A nanobody starts out modelled against bacterial peptidase M15, with all three of its CDR loops touching the target.

Target sequence: MKPRFGEHFLCEEFACPCCGVALMDRDFMIALNRLRALAGRPIWVNSGFRCFNHNYAIGGAPGSQHMAGRAADIIIVGLTLNEMVELAEQVDAFRDGGIGVYPKKGFIHVDSRGRRARWKE

Starting nanobody: QVQLQESGGGLVQAGGSLRLSCAASGSISTLLNAGWYRQAPGKQRELVAHSNTDGRTIYADSVKGRFTISRDNAKNTVYLQMNSLKPEDTAVYYCNAVLLDVGNLVTEYWGQGTQVTVSS

Predicted complex (target, then binder):
Amino acid sequence: MKPRFGEHFLCEEFACPCCGVALMDRDFMIALNRLRALAGRPIWVNSGFRCFNHNYAIGGAPGSQHMAGRAADIIIVGLTLNEMVELAEQVDAFRDGGIGVYPKKGFIHVDSRGRRARWKE
Amino acid sequence: QVQLQESGGGLVQAGGSLRLSCAASGSISTLLNAGWYRQAPGKQRELVAHSNTDGRTIYADSVKGRFTISRDNAKNTVYLQMNSLKPEDTAVYYCNAVLLDVGNLVTEYWGQGTQVTVSS
Repeated sequence: MKPRFGEHFLCEEFACPCCGVALMDRDFMIALNRLRALAGRPIWVNSGFRCFNHNYAIGGAPGSQHMAGRAADIIIVGLTLNEMVELAEQVDAFRDGGIGVYPKKGFIHVDSRGRRARWKE
Repeated sequence: QVQLQESGGGLVQAGGSLRLSCAASGSISTLLNAGWYRQAPGKQRELVAHSNTDGRTIYADSVKGRFTISRDNAKNTVYLQMNSLKPEDTAVYYCNAVLLDVGNLVTEYWGQGTQVTVSS
């Protein structure tokens, strides 16, 4: 049996492509599983945990929540990007955390940073 | 609207190789995630390989080291190179793609499947 973060996510889905580490914050993963339950449809994880080297190599922010295991870049099938944001706003940790929209890349970022942040790139 | 076209299946002897292709066509803005699933008679469909837009790949344990997923985003095409094939790899292989259309809707599509048969 492959290890899981809750009912719907395999740990390997969050692994850093550089080193294979998937150190995800417990409270973040509880929030992400709540989002999955609200969506009632698959969530694809484009990026989860990032080690320092990988984050640097891809131009990630020095304080990226991905390095703390508190963020994921996700795609919710069957929704527009705006609908994904609306759904993420219903999860307390993401409402009170970061939500970023990446229209050209086709995903949203959610995190549990502990302060509200919104952006569009 | 969007269609997935699979090719490359067939009959091969154990130890042989096949390369599957899946091309997406239609009103597509971006190919996001893509992968291959397989279903043997009497079994559930299982993930074989998956690729996302940031280059991360996931493989079923049974195919690691033998199969390679790759993609050509300019052609909206995903490939599965299958080496060292075993009779246990016999199944219908389905292409799966998650696409962003020109209206910013994310939609999942499945191919019709292509038969791979590995004789011992």

Residues are numbered sequentially along each chain, not by an antibody scheme. The binder's Asn33, His50 and Val98 gather around target Trp44, while its Leu32 and Leu100 rest on target Gly106. In CDR2, Asn52 and Arg56 hydrogen-bond to the target's backbone. In CDR3, Leu105 and Val106 lie along target residues 78 to 80.

None of these binders has been made or tested, so every structure and binding effect is a prediction. Each design mutates the best one so far, the incumbent, and is compared with it.

## Design 1: V106W

What would you expect V106W, in CDR3, to do to binding?

It is predicted to weaken it greatly. Binder Val106 packs against target Ile75 and Met84, and its backbone hydrogen-bonds to that of Gly78 and Leu79. With tryptophan, no reliable pose emerges. The indole may be too bulky to fit while the backbones stay paired.

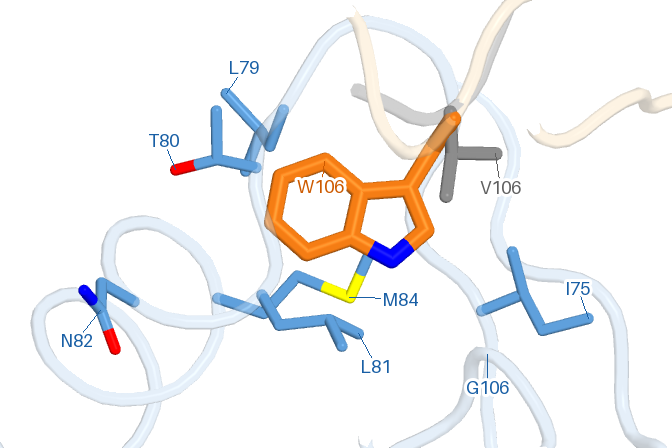
V106W overlaid on the earlier pose near target Ile75, Leu79 and Met84, with the old side chain gray, the new one orange and target residues blue. Here and below, any dashes link polar atoms that lie close in one sampled model; the text counts only contacts that most of the models share.

## Design 2: L32V and V98L

Would L32V in CDR1, together with V98L in CDR3, tighten or loosen the grip?

Tighten it, by prediction, making this the incumbent. The shorter residue 32 keeps target Gly106 but lets go of Ile75. The longer residue 98 keeps Trp44 and trades Val77 for Ile75. In CDR2, Thr53 gains packing and Asp54 a salt bridge, both with target Lys105, while Arg56 shifts its packing from Glu13 to Pro17. Neither mutation can be credited alone.

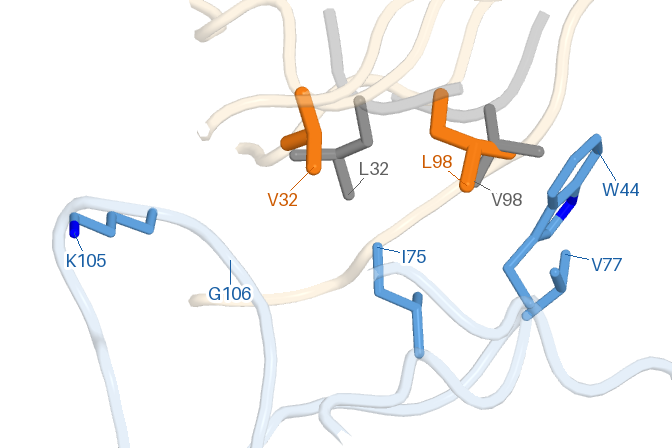
L32V and V98L with target Trp44, Ile75, Val77 and Gly106.

## Design 3: R56N

How is R56N, in CDR2, expected to compare with the incumbent?

Binding is predicted to be impaired. Binder Arg56 hydrogen-bonds to the backbone of target Glu13, Ala15 and Val45 and leans on Pro17. With asparagine, the nanobody adopts another pose, where residue 56 only grazes target Asn53. Arginine's reach and multiple hydrogen-bond donors seem to help fix the orientation.

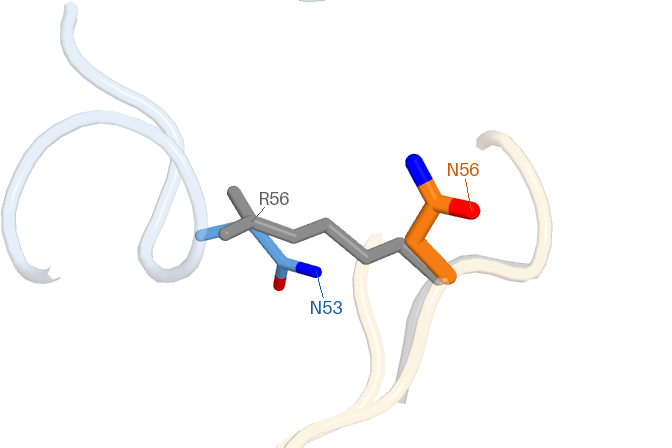
R56N near target Asn53, with the old binder overlaid on the new pose.

## Design 4: N96A

What effect, if any, should N96A have at the base of CDR3?

It is expected to weaken binding. Binder Asn96 only brushes target Trp44, and alanine makes no lasting contact. Binder Thr53 also stops packing on target Lys105. So small a direct contact explains little, though Asn96 may help support the loops.

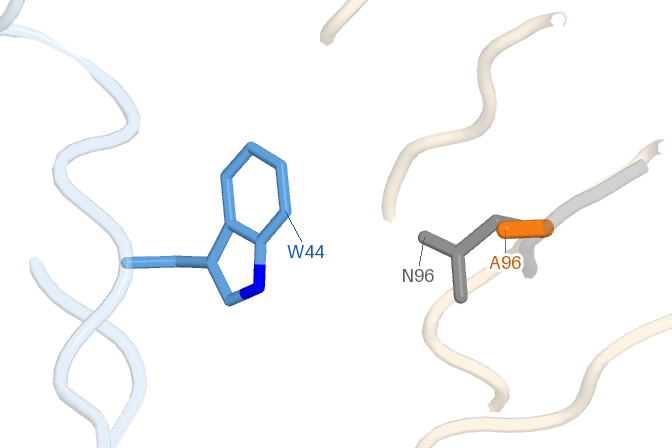
N96A beside target Trp44.

## Design 5: L100Y

Would L100Y, in CDR3, firm up the hold or relax it?

The prediction is a far looser hold. Binder Leu100 lies against target Gly106, and the tyrosine variant finds no dependable pose. Glycine lets a neighbour come close to the backbone, and a long, rigid ring may not fit there.

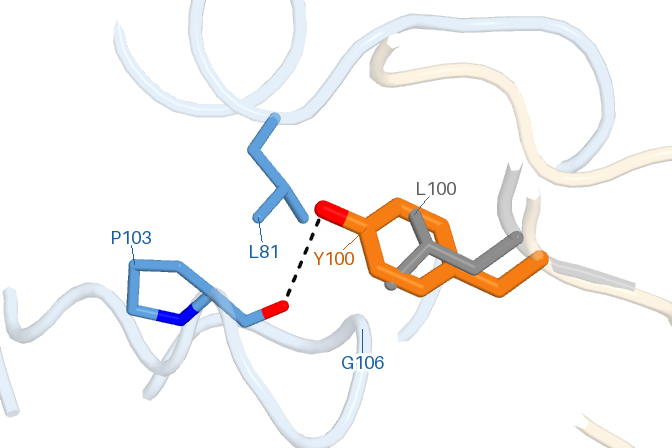
L100Y with target Leu81, Pro103 and Gly106.

## Design 6: N33K

Where should N33K, in CDR1, leave binding relative to the incumbent?

Weaker, as modelled. In the incumbent, binder Asn33 hydrogen-bonds to target Asn46. Lysine gives up that bond and lies on Trp44, while binder His50 loses its own contact with that ring. A compact amide appears to suit this spot better than a long, charged chain.

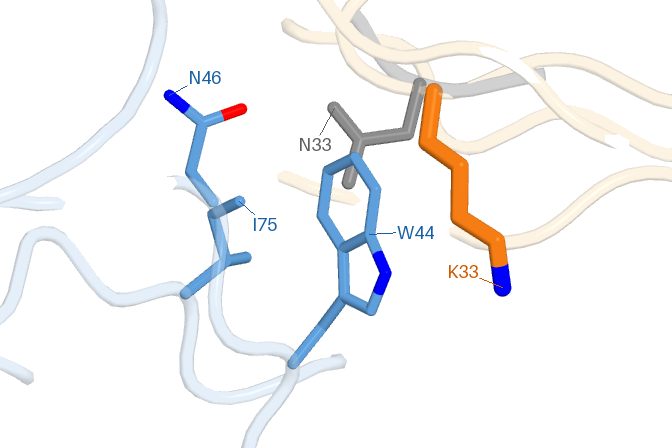
N33K with target Trp44, Asn46 and Ile75.

## Design 7: R56H

What do you anticipate from R56H?

Binding is predicted to weaken. Histidine only skims target Pro17 and Asn46, and the backbone hydrogen bonds that Arg56 makes to Glu13, Ala15 and Val45 disappear. Like asparagine, histidine can donate hydrogen bonds but seems too short to deliver them here.

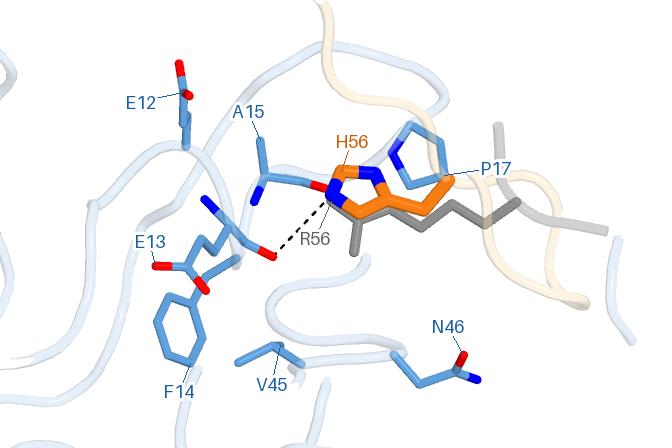
R56H with target Glu13, Ala15, Pro17, Val45 and Asn46.

## Design 8: L105V

Does L105V, in CDR3, tighten or loosen the modelled grip?

It loosens the modelled grip sharply. Binder Leu105 covers target Gly78, Leu79 and Thr80, whereas valine misses Leu79. Elsewhere, the binder gains hydrogen bonds from Asp54 to target Ser47 and from Arg56 to the Glu12 backbone. However, Asn33 loses target Asn46, and both Thr53 and Asp54 lose target Lys105. Leucine's extra length may keep the whole interface seated.

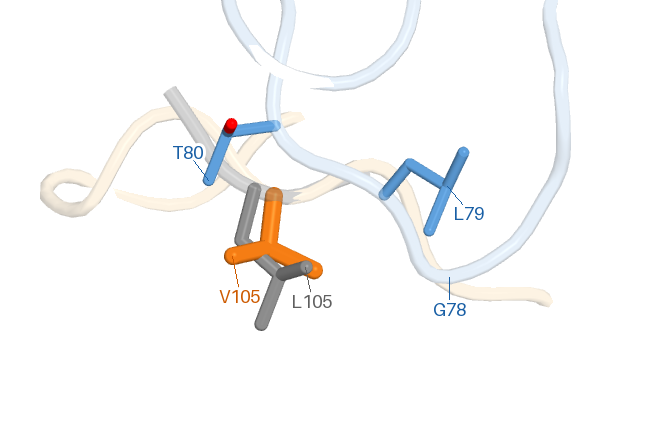
L105V against target Gly78, Leu79 and Thr80.

## Design 9: L98M

How should L98M fare against the incumbent?

Binding is expected to be much impaired. Binder Leu98 packs on target Trp44 and Ile75, and methionine keeps both while adding Val77. The contacts do not explain the drop, although a flexible chain could be costlier to hold still than branched leucine.

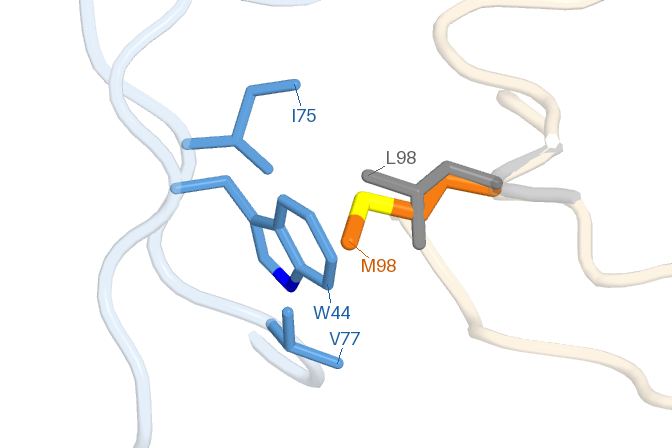
L98M among target Trp44, Ile75 and Val77.

## Design 10: I28D

Would you expect I28D, in CDR1, to change the strength of binding?

It is predicted to strengthen it, and this design becomes the incumbent. Neither isoleucine nor aspartate at binder position 28 touches the target consistently, so contacts offer no explanation. An effect on loop shape or overall charge is possible.

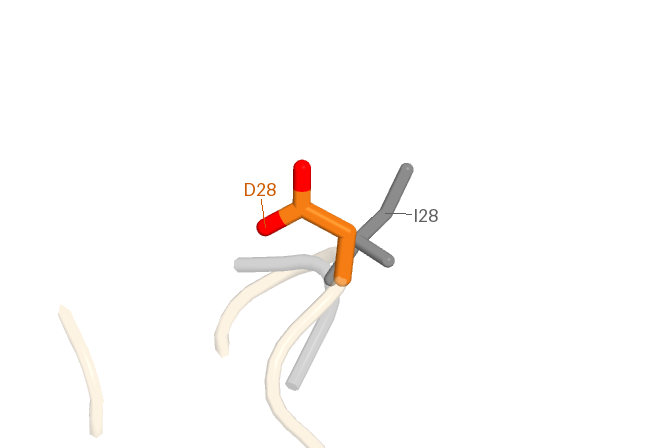
I28D, with no target residue close enough to be drawn.

## Design 11: N104F

Is the grip tighter or looser with N104F, in CDR3?

Far looser, in the prediction. Binder Asn104 packs on target Leu81 and shares a backbone hydrogen bond with it. With phenylalanine the pose changes, and residue 104 instead meets target Pro3, Phe5 and Cys11 and bonds to the Met24 backbone. The exposed ring may favor another hydrophobic patch at the expense of the original fit.

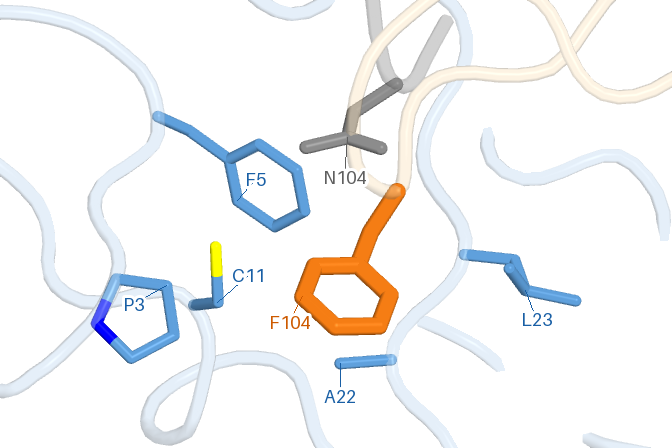
N104F near target Pro3, Phe5 and Cys11, with the old binder overlaid on the new pose.

## Design 12: V32S and N104Y

What is the expected result of combining V32S with N104Y?

Computed binding is far poorer than the incumbent's. Binder Val32 sits on target Gly106, but serine just grazes Asn46 and Lys105. Tyr104 retains both interactions with target Leu81 and adds Pro103. Binder Thr53 exchanges packing on target Lys105 and Phe107 for a hydrogen bond to Asn46, and binder Asp54 moves away from the like-charged target Asp73. Lost hydrophobic packing could be responsible, but the two mutations cannot be separated.

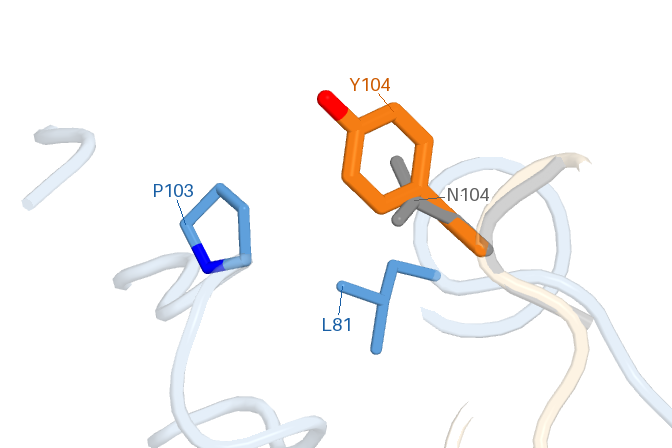
N104Y with target Leu81 and Pro103.

## Design 13: R56N

What would R56N do now that the incumbent carries Asp28?

It is expected to weaken binding severely. Binder Arg56 here hydrogen-bonds to the backbone of target Glu13 and Ala15. Asparagine again yields a different pose, with only a glancing touch on target Asn53. The repetition supports reading arginine as an anchor.

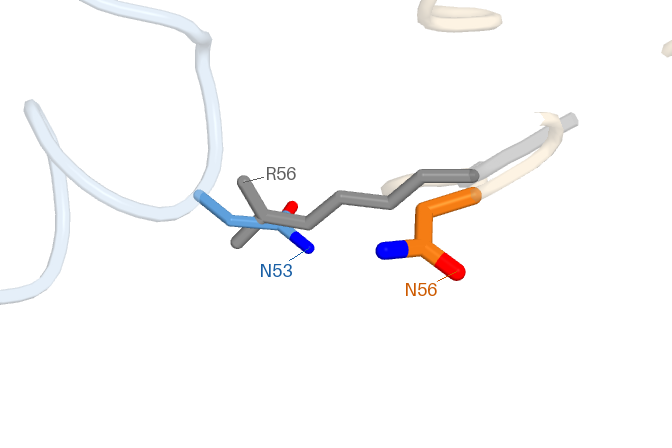
R56N beside target Asn53, with the old binder superimposed on the new pose.

## Design 14: T53R

Would T53R, in CDR2, tighten the hold or slacken it?

Slacken it a great deal, the prediction says. Binder Thr53 hydrogen-bonds to the backbone of target Lys105 and packs on Lys105 and Phe107. Arginine hardly touches target Lys104 and Lys105. It plausibly suffers both from its size and from placing a positive charge beside two lysines.

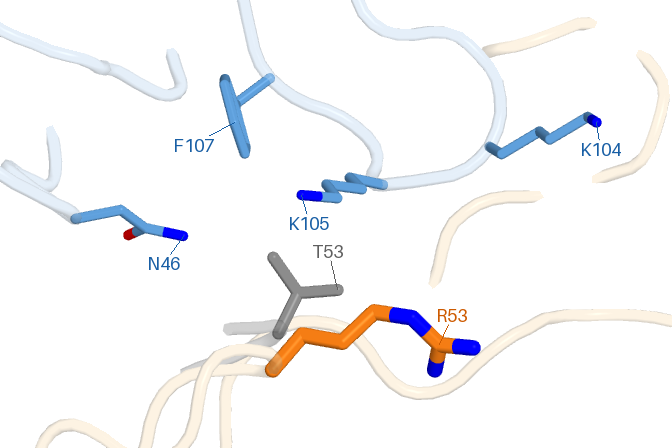
T53R with target Lys104, Lys105 and Phe107.

## Design 15: D54L

How is D54L, in CDR2, likely to measure up to the incumbent?

Predicted binding improves, and this design takes over. Binder Asp54 forms a salt bridge with target Lys105 but also sits near the negative Asp73. Leucine has neither charge interaction and packs on target Asn46 and Phe107. Relief from repulsion and new nonpolar contact apparently outweigh the salt bridge.

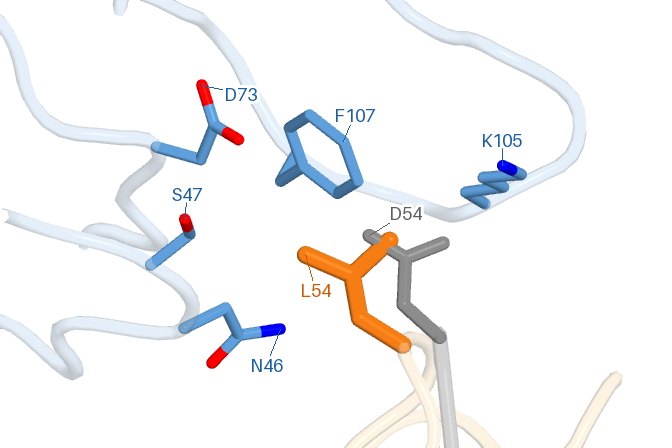
D54L with target Asn46, Asp73, Lys105 and Phe107.

## Design 16: V32L

What should V32L, restoring the starting residue, do to binding?

Strengthen it, as modelled, so this becomes the incumbent. By now binder Val32 only brushes target Ile75, Lys105 and Gly106. Leucine packs on Gly106, although binder Leu100 loses that contact. The longer chain seems to close a gap. This hints that V98L drove the gain in design 2, but the surroundings have since changed.

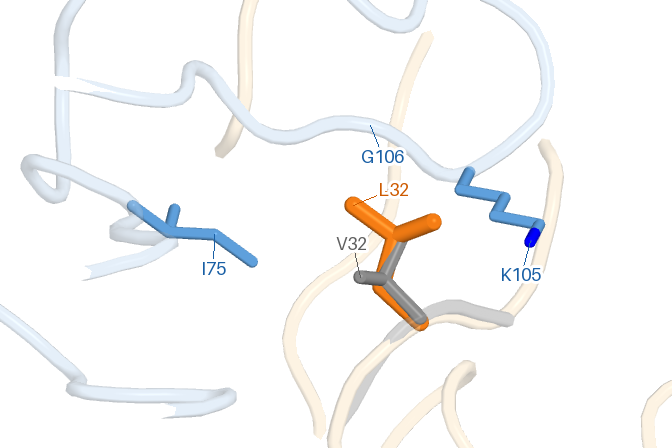
V32L with target Ile75, Lys105 and Gly106.

## Design 17: L98F

Would L98F make the grip tighter or looser?

Looser, by prediction. Binder Leu98 now contacts target Trp44, Ile75 and Val77, and phenylalanine misses Ile75. Binder Val106 gains target Val77, while binder Leu105 loses Gly78. Since methionine also falls short, shape seems to matter here beyond hydrophobicity.

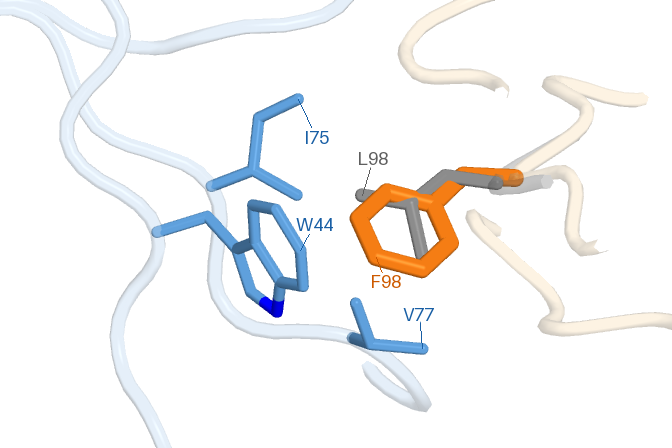
L98F among target Trp44, Ile75 and Val77.

## What the target wants

The best overall is design 16, which carries I28D, D54L and V98L relative to the start. It is predicted to bind far better, with a confidently modelled interface.

Final nanobody: QVQLQESGGGLVQAGGSLRLSCAASGSDSTLLNAGWYRQAPGKQRELVAHSNTLGRTIYADSVKGRFTISRDNAKNTVYLQMNSLKPEDTAVYYCNALLLDVGNLVTEYWGQGTQVTVSS

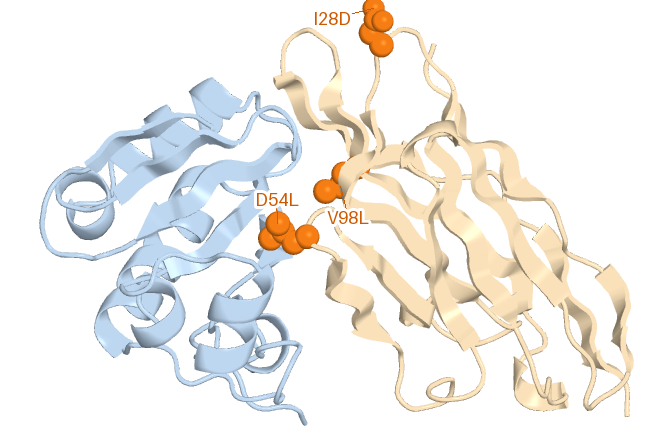
The whole final complex, with the target pale blue, the binder pale orange and side chains that differ from the start as orange spheres.

The predictions favor closely fitted aliphatic side chains on the target's nonpolar surfaces. The binder does best with Leu98 on target Trp44, Ile75 and Val77, Leu32 on Gly106, and Leu54 beside Phe107. Binder residues 104 to 106 should stay paired with the target's backbone along Gly78 to Leu81, with Leu105 covering that stretch and a compact Val106 against Ile75 and Met84.

Polar anchors complete the predicted interface. Binder Arg56 needs its length to reach the backbone around target Glu13, Asn33 and Asn52 bond to target Asn46, and the small Thr53 bonds to the Lys105 backbone. Asp28 and Asn96 are also favored, for reasons the contacts leave open.

The predictions argue against aromatic rings at binder positions 98, 100, 104 and 106, methionine at 98, and shorter residues at 56 or 105. They also disfavor long positive side chains at 33 or 53, and aspartate at 54, close to the target's own Asp73.